# Binding BlaI with a nanobody, one substitution at a time

The target is the transcriptional regulator BlaI from Actinomycetes.

Target sequence: MKRLGDLEAEVMNVLWQCDRPQSVHDLRERMADRNPAYTTILTVVTHLHEKGWVERTKQSRAYLYSPVQSRAEATSQALREILDTSTDSAAVLMHFAKTVTDDELDALRGNLPDANR

Starting nanobody: DVQLVESGGGLVQPGGSLRLSCAYSGSLSGFYEIDWYRQAPGKERELVAGILILADSSADSTNYADSVKGRFTISRDSAKNTVYLQMNSLKPEDTAVYYCNANDMLEPDGDDYWGQGTQVTVSS

A model of the two together, with the target as the first chain:
């Protein structure tokens, strides 16, 4: 996936908060405090689609957009890419491991059946 | 109002190629989509390919039905107000009347505009 600009990231954050696909009209309503123009949001979601961040389905005359990946999945992929481009990924992982919270450690353990660590 | 004229249909053997043209005229906003639909006898009209044109973007955004991906290519010539559908590796199941459609992305409740259609027949 390609990197996002600021408004693109805001639209993705809004989409990740939704439980169903959204139209440009729906997105504008959810972003009303910024008052974005319809054409601006249409262009942003079209770019997000071309970058592989959203999928879309045409219903009647409007597209409905949804994320290709969950927020957790997209964040995990970004972290993997950072590690893959690091010249010393082991050192990065050692430093990151010092910051892992108890809740994060519990979540990791919950994905290993019969394991206590 | 918008007028659409399709051309380029005909009879072709399986594996052959055709290029359809859709010449459009009239007033469209800077944010519109030109679509190709097709309808085989006894079937519902289905979307084949579309090209979304945005005035504030340098690149057009295309989409294709799964059945035609890799074989069909939609493109446009903005100087001539014409959209093309290049159809390669044609199969008998591509036989249909092909229609051009225009819709204004800024007027979701507005009218769609349709051409008269052009027949494509793929037969040995």

Both the structures and the effects on affinity described here are computed predictions, not measurements. Residues are numbered sequentially along each chain.

## CDR1 and CDR2 over K58 and the helices

The first variant carries E33Q + L54S, in the binder's CDR1 and CDR2 loops. It is expected to reduce affinity greatly. In the starting design, E33 forms a salt bridge with the target's K58 and a hydrogen bond to Y63, while L54 rests against L42, T43 and T46. With both replaced, the model no longer places the binder reliably. A likely reason is that glutamine has no charge to offer K58 and serine is too small and polar to replace leucine's greasy contact. The pair doesn't show which loss matters more.

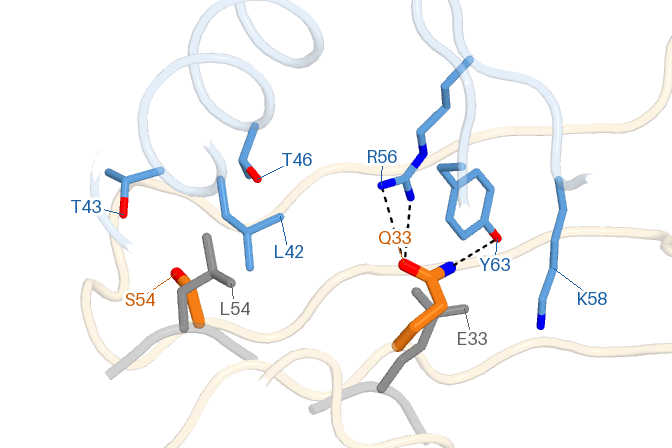
E33Q + L54S near the target's K58, Y63, L42, T43 and T46, with old side chains in gray, new ones in orange and target residues in blue. Dashes in these pictures mark polar contacts in a single prediction; the description keeps to bonds found in a majority of the models.

Next comes F31L + D35A, both in CDR1, again made from the starting design. A large drop in affinity is predicted. F31 packs against T39 and L42 of the target, and D35 forms a second salt bridge with K58. The variant has no dependable predicted pose, so its new contacts can't be read. Alanine cannot pair with a lysine, which probably contributes, though the swap of phenylalanine for leucine may also play a part.

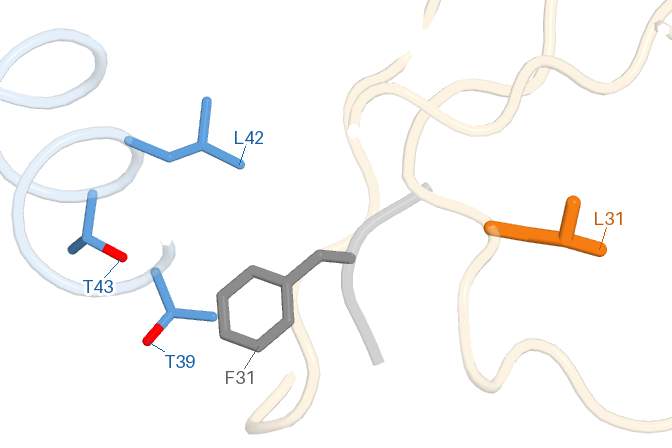
F31L, laid onto the earlier design's pose, beside the target's T39, L42 and T43.

L52F + D112S pairs a CDR2 substitution with one in CDR3. This variant, too, is expected to reduce affinity greatly. L52 sits against T46, and D112 forms a salt bridge with R61. Once more the predicted placement becomes unreliable. Serine carries no charge to hold R61, and phenylalanine may be too bulky for leucine's place, but the two effects can't be told apart.

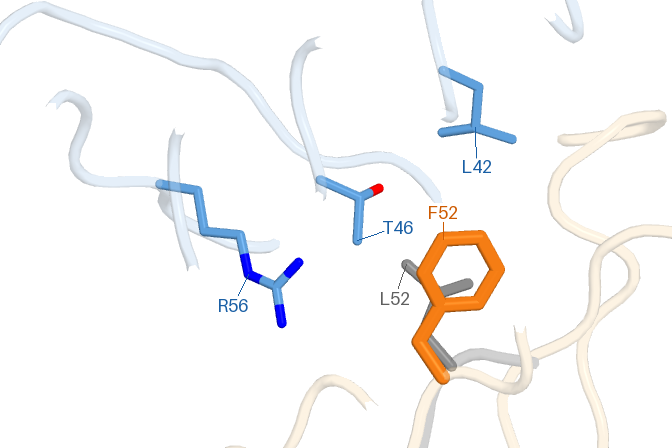
L52F near the target's L42, T46 and R56.

## K58 and R61, approached from CDR3 and CDR1

The next variant, N103Q + D112E, lengthens two CDR3 side chains by one carbon each. It is expected to enhance affinity, and it becomes the working design. N103 had a hydrogen bond to K58; Q103 keeps it, adds one to the backbone of R61 and packs on R61 as well. E112 keeps the salt bridge with R61 and now also packs against it. Some contacts from F31 and L106 to the helices weaken, while P108 gains one with Y38. The extra reach of both side chains toward R61 is a plausible reason for the gain, though the pair leaves their shares unknown.

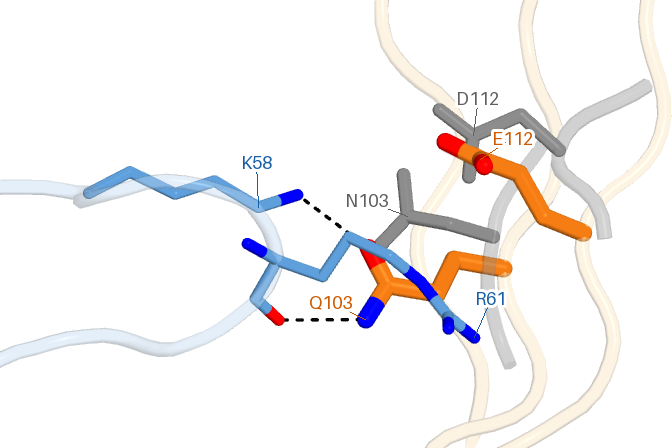
N103Q + D112E at the target's K58 and R61.

From there, Q103D + L106A stays within CDR3. Little or no change in affinity is predicted, so the working design stands. D103 gives up Q103's hydrogen bonds but forms salt bridges with both K58 and R61. Position 106 has only a slight contact with Y38 and T39, before and after. One reading is that the new charge pairs make up for the lost hydrogen bonds, and that trimming a side chain with so little contact costs little.

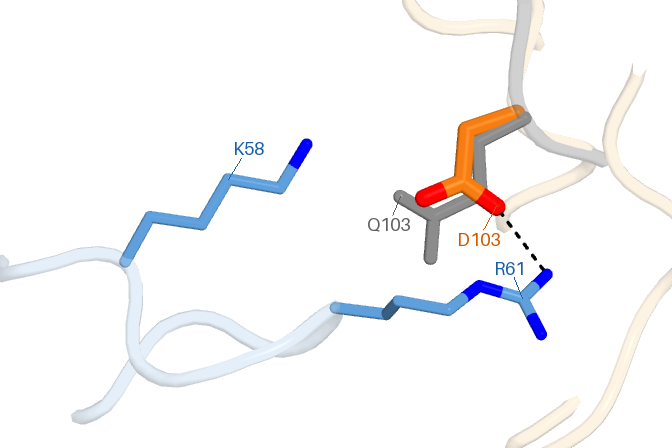
Q103D facing the target's K58 and R61.

E33Y + L54T returns to the two positions of the first variant. Affinity is expected to fall sharply. In the working design, E33 still pairs with K58 and bonds to Y63, and L54 still covers L42, T43 and T46. The prediction again loses a trustworthy pose. Tyrosine is aromatic but uncharged, so it can't replace the salt bridge, and threonine is smaller and more polar than leucine. Either change could be responsible.

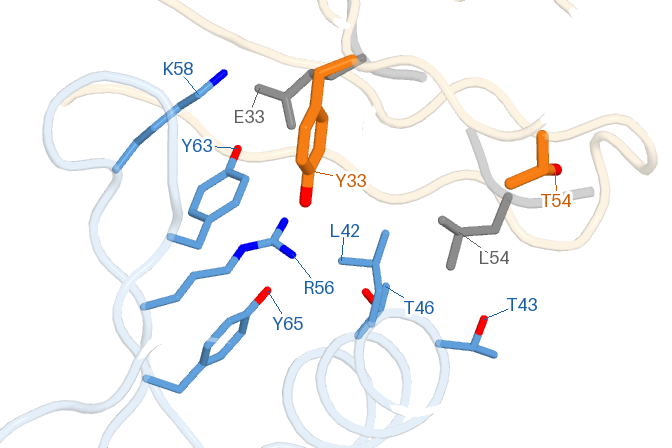
E33Y + L54T, laid onto the earlier design's pose, near the target's K58, Y63, L42, T43 and T46.

In I53F + E112D, the first substitution is in CDR2 and the second returns position 112 to its original aspartate. The variant is expected to reduce affinity. Neither I53 nor F53 has a steady contact with the target. D112 keeps the salt bridge with R61 but loses the packing that E112 had, as expected of a shorter side chain. L54 also loses its contacts with L42 and T43, while F31, M105 and L106 gain some. The loss can't be pinned on either substitution.

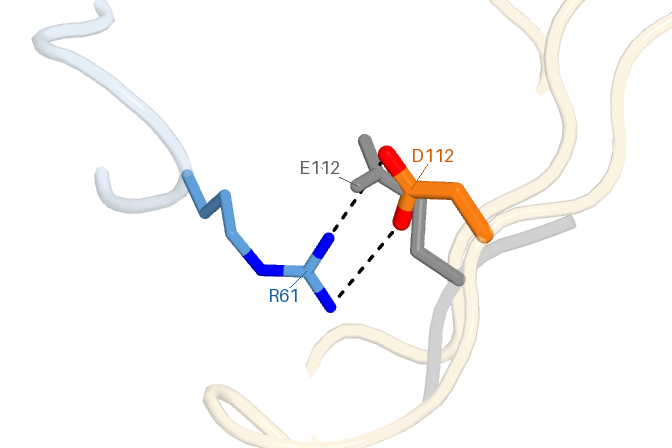
E112D at the target's R61.

Q103D + L106V differs from an earlier variant only in having valine, not alanine, at position 106. This time the prediction is a loss of affinity. D103 pairs with R61 and packs on it, but its link to K58 is gone. V106 packs on T39, F31 regains L42, and P108 and D111 add backbone hydrogen bonds to R61. With so many contacts gained, the contact picture doesn't explain the decline. The comparison does suggest that, beside D103, alanine suits position 106 better than valine.

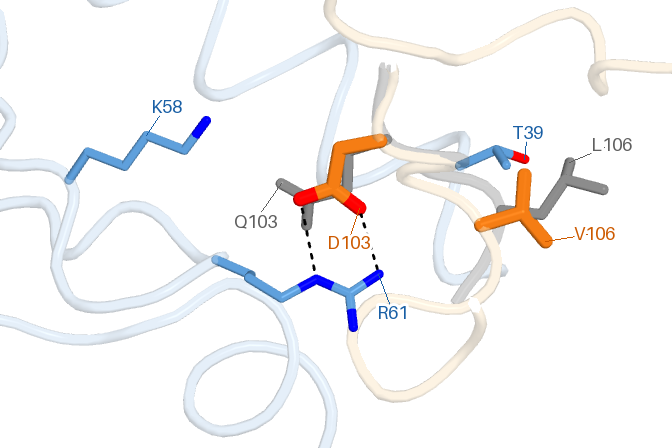
Q103D + L106V near the target's T39, K58 and R61.

## CDR1 and CDR2 along T39, L42 and T43

F31H + L106A joins a CDR1 substitution to the CDR3 trim seen before. It is expected to enhance affinity and replaces the working design. F31 was packing on T39 alone; H31 packs on both T39 and L42. A106 has the same slight contact as L106, while nearby M105 now reaches Y63. Histidine is aromatic yet more polar than phenylalanine, which may suit a surface that mixes threonine and leucine. Still, the gain belongs to the pair.

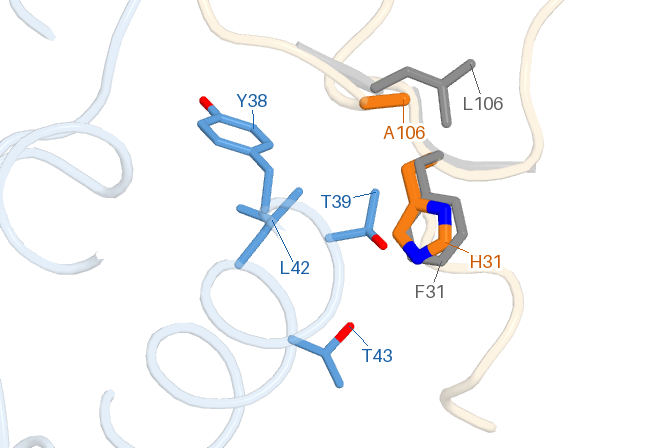
F31H + L106A near the target's Y38, T39, L42 and T43.

G30D + A55G changes one residue in CDR1 and one in CDR2, neither in steady contact with the target before or after. Affinity is predicted to stay about the same. Even so, the model loses D56's hydrogen bond and packing on T43, along with S57's hydrogen bond to H47. That these disappear at no clear cost hints that they add little to the predicted affinity.

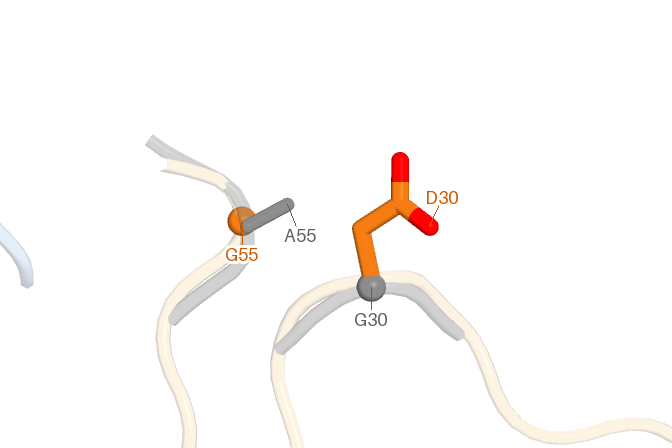
G30D + A55G, with no target residue close enough to be drawn.

With H31L + S57Y, leucine replaces the new histidine and tyrosine enters CDR2. The predicted loss of affinity is large. L31 packs on T39 and L42 just as H31 did. Y57 trades S57's hydrogen bond to H47 for packing on the same residue. Nearby, L54 loses L42 and T43, and D56 loses its hydrogen bond to T43. The bulk of tyrosine may disturb this part of CDR2, but leucine at 31 can't be cleared of blame.

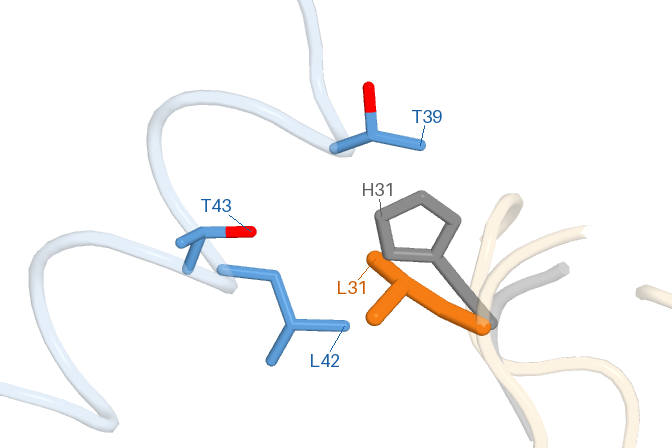
H31L beside the target's T39, L42 and T43.

A55G + D56P alters two neighbors in CDR2. Here the predicted affinity barely moves. D56 had bonded to and packed on T43, whereas P56 has no steady contact, and S57 loses its bond to H47. P108 gains packing on H25. Proline can't offer aspartate's charged, hydrogen-bonding side chain, yet its absence appears to be tolerated in this pairing.

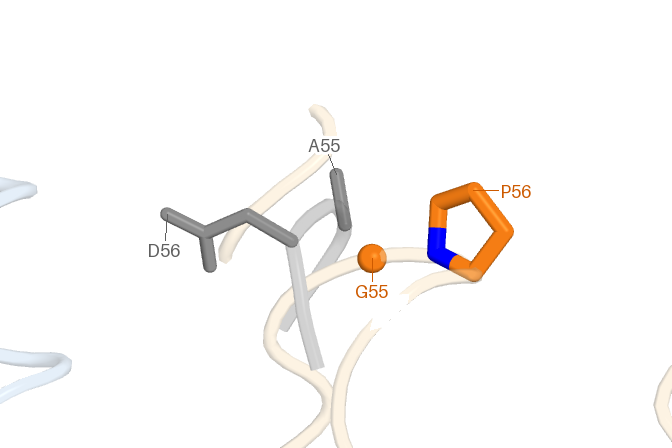
A55G + D56P, with the old binder laid onto the new pose and no target residue close enough to be drawn.

G30D + D56P keeps the proline but pairs it with the CDR1 aspartate. This combination is expected to reduce affinity. D30 and P56 both lack steady contacts, and S57 again loses H47. What differs from the previous variant is that L54 also loses its packing on L42 and T43; a new hydrogen bond from H31 to T43 doesn't appear to compensate. The weakened leucine contact is a reasonable suspect, since each substitution was tolerated alongside A55G.

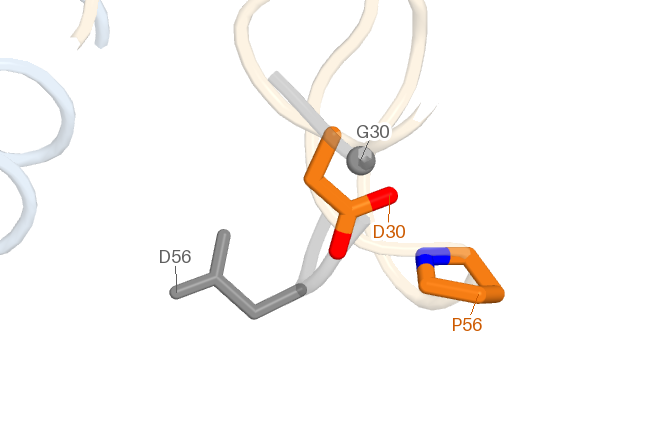
G30D + D56P, with the old binder laid onto the new pose and no target residue close enough to be drawn.

H31F + A55G restores phenylalanine in CDR1. No real change in affinity is predicted. F31 packs on T39 but not L42, and the contacts of D56 with T43 and S57 with H47 vanish. Both side chains at 31 are aromatic, which may be why they appear interchangeable here. It also leaves open how much histidine itself added earlier.

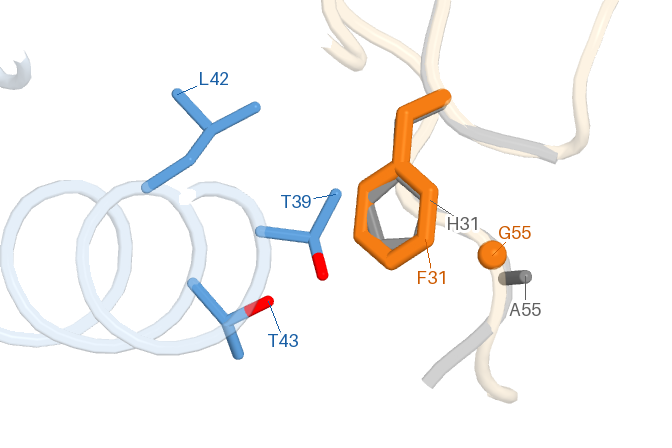
H31F + A55G near the target's T39, L42 and T43.

## From R61 across to T46

A106L + D111Y places two larger side chains in CDR3. The variant is expected to reduce affinity. L106 packs on T39, where A106 had only a slight contact. D111 was just within reach of R61; Y111 forms a backbone hydrogen bond to it, as do D104 and P108. Against that, Q103 loses its bond to the backbone of R61, and contacts from D56 and S57 disappear. Removing an acid close to the positively charged R61 may hurt, though leucine's return could matter too.

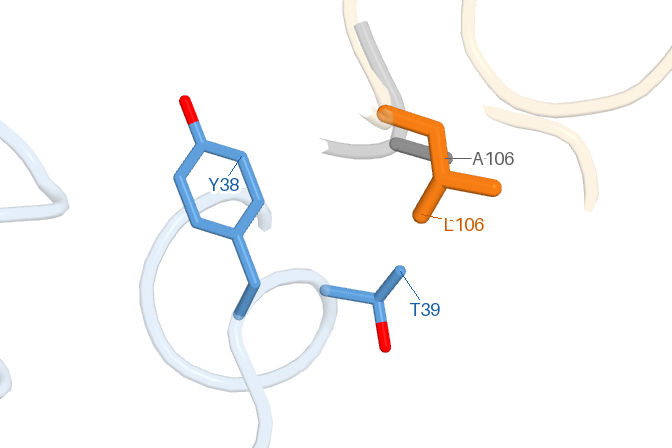
A106L near the target's Y38 and T39.

L52G + S57K makes two substitutions in CDR2. Affinity is predicted to drop severely. L52 packs on T46 and S57 bonds to H47, but the variant has no pose firm enough to show what replaces those contacts. Glycine has no side chain with which to cover T46, a probable part of the problem. Lysine's share is unknown.

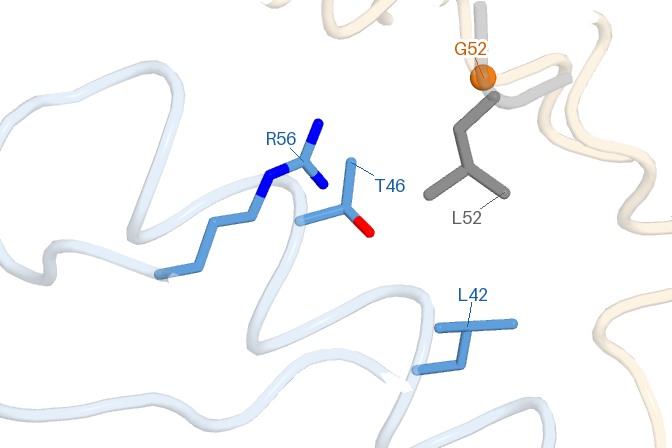
L52G near the target's L42, T46 and R56.

The best design overall is therefore the one with F31H, N103Q, L106A and D112E. It is predicted to bind far more strongly than the starting nanobody, with moderate confidence in the modelled interface.

Final design: DVQLVESGGGLVQPGGSLRLSCAYSGSLSGHYEIDWYRQAPGKERELVAGILILADSSADSTNYADSVKGRFTISRDSAKNTVYLQMNSLKPEDTAVYYCNAQDMAEPDGDEYWGQGTQVTVSS

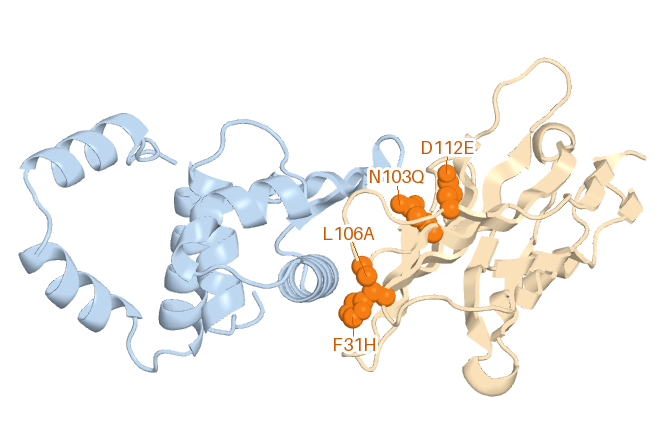
The whole final complex, with the target in pale blue, the binder in pale orange and the side chains changed from the start as orange spheres.

## What this target wants from a binder

The predictions favor acids facing the target's two basic residues. E33 and D35 pair with K58, and every variant that removes either charge is expected to lose heavily, though always alongside a second substitution. At position 112, an acid should face R61, and glutamate looks at least as good as aspartate. Position 103 favors a polar or acidic side chain that can reach K58 and R61: glutamine is in the best design, and aspartate can match it in one pairing.

Against the helices, the predictions favor leucine at 52 and 54, covering T46 and the L42–T43 stretch. Small, polar or oversized replacements there all appear in variants with large predicted losses. Position 31 suits an aromatic side chain, with histidine and phenylalanine hard to separate; leucine appears only in poor variants, never alone.

Position 106 seems to prefer a small alanine, since valine and leucine fare worse in the later pairings. Serine is the safer choice at 57, although its bond to H47 seems dispensable. A55G looks harmless, while D56P depends on its partner. What to avoid, above all, is giving up charge opposite K58 and R61 or disturbing the leucines over the helices.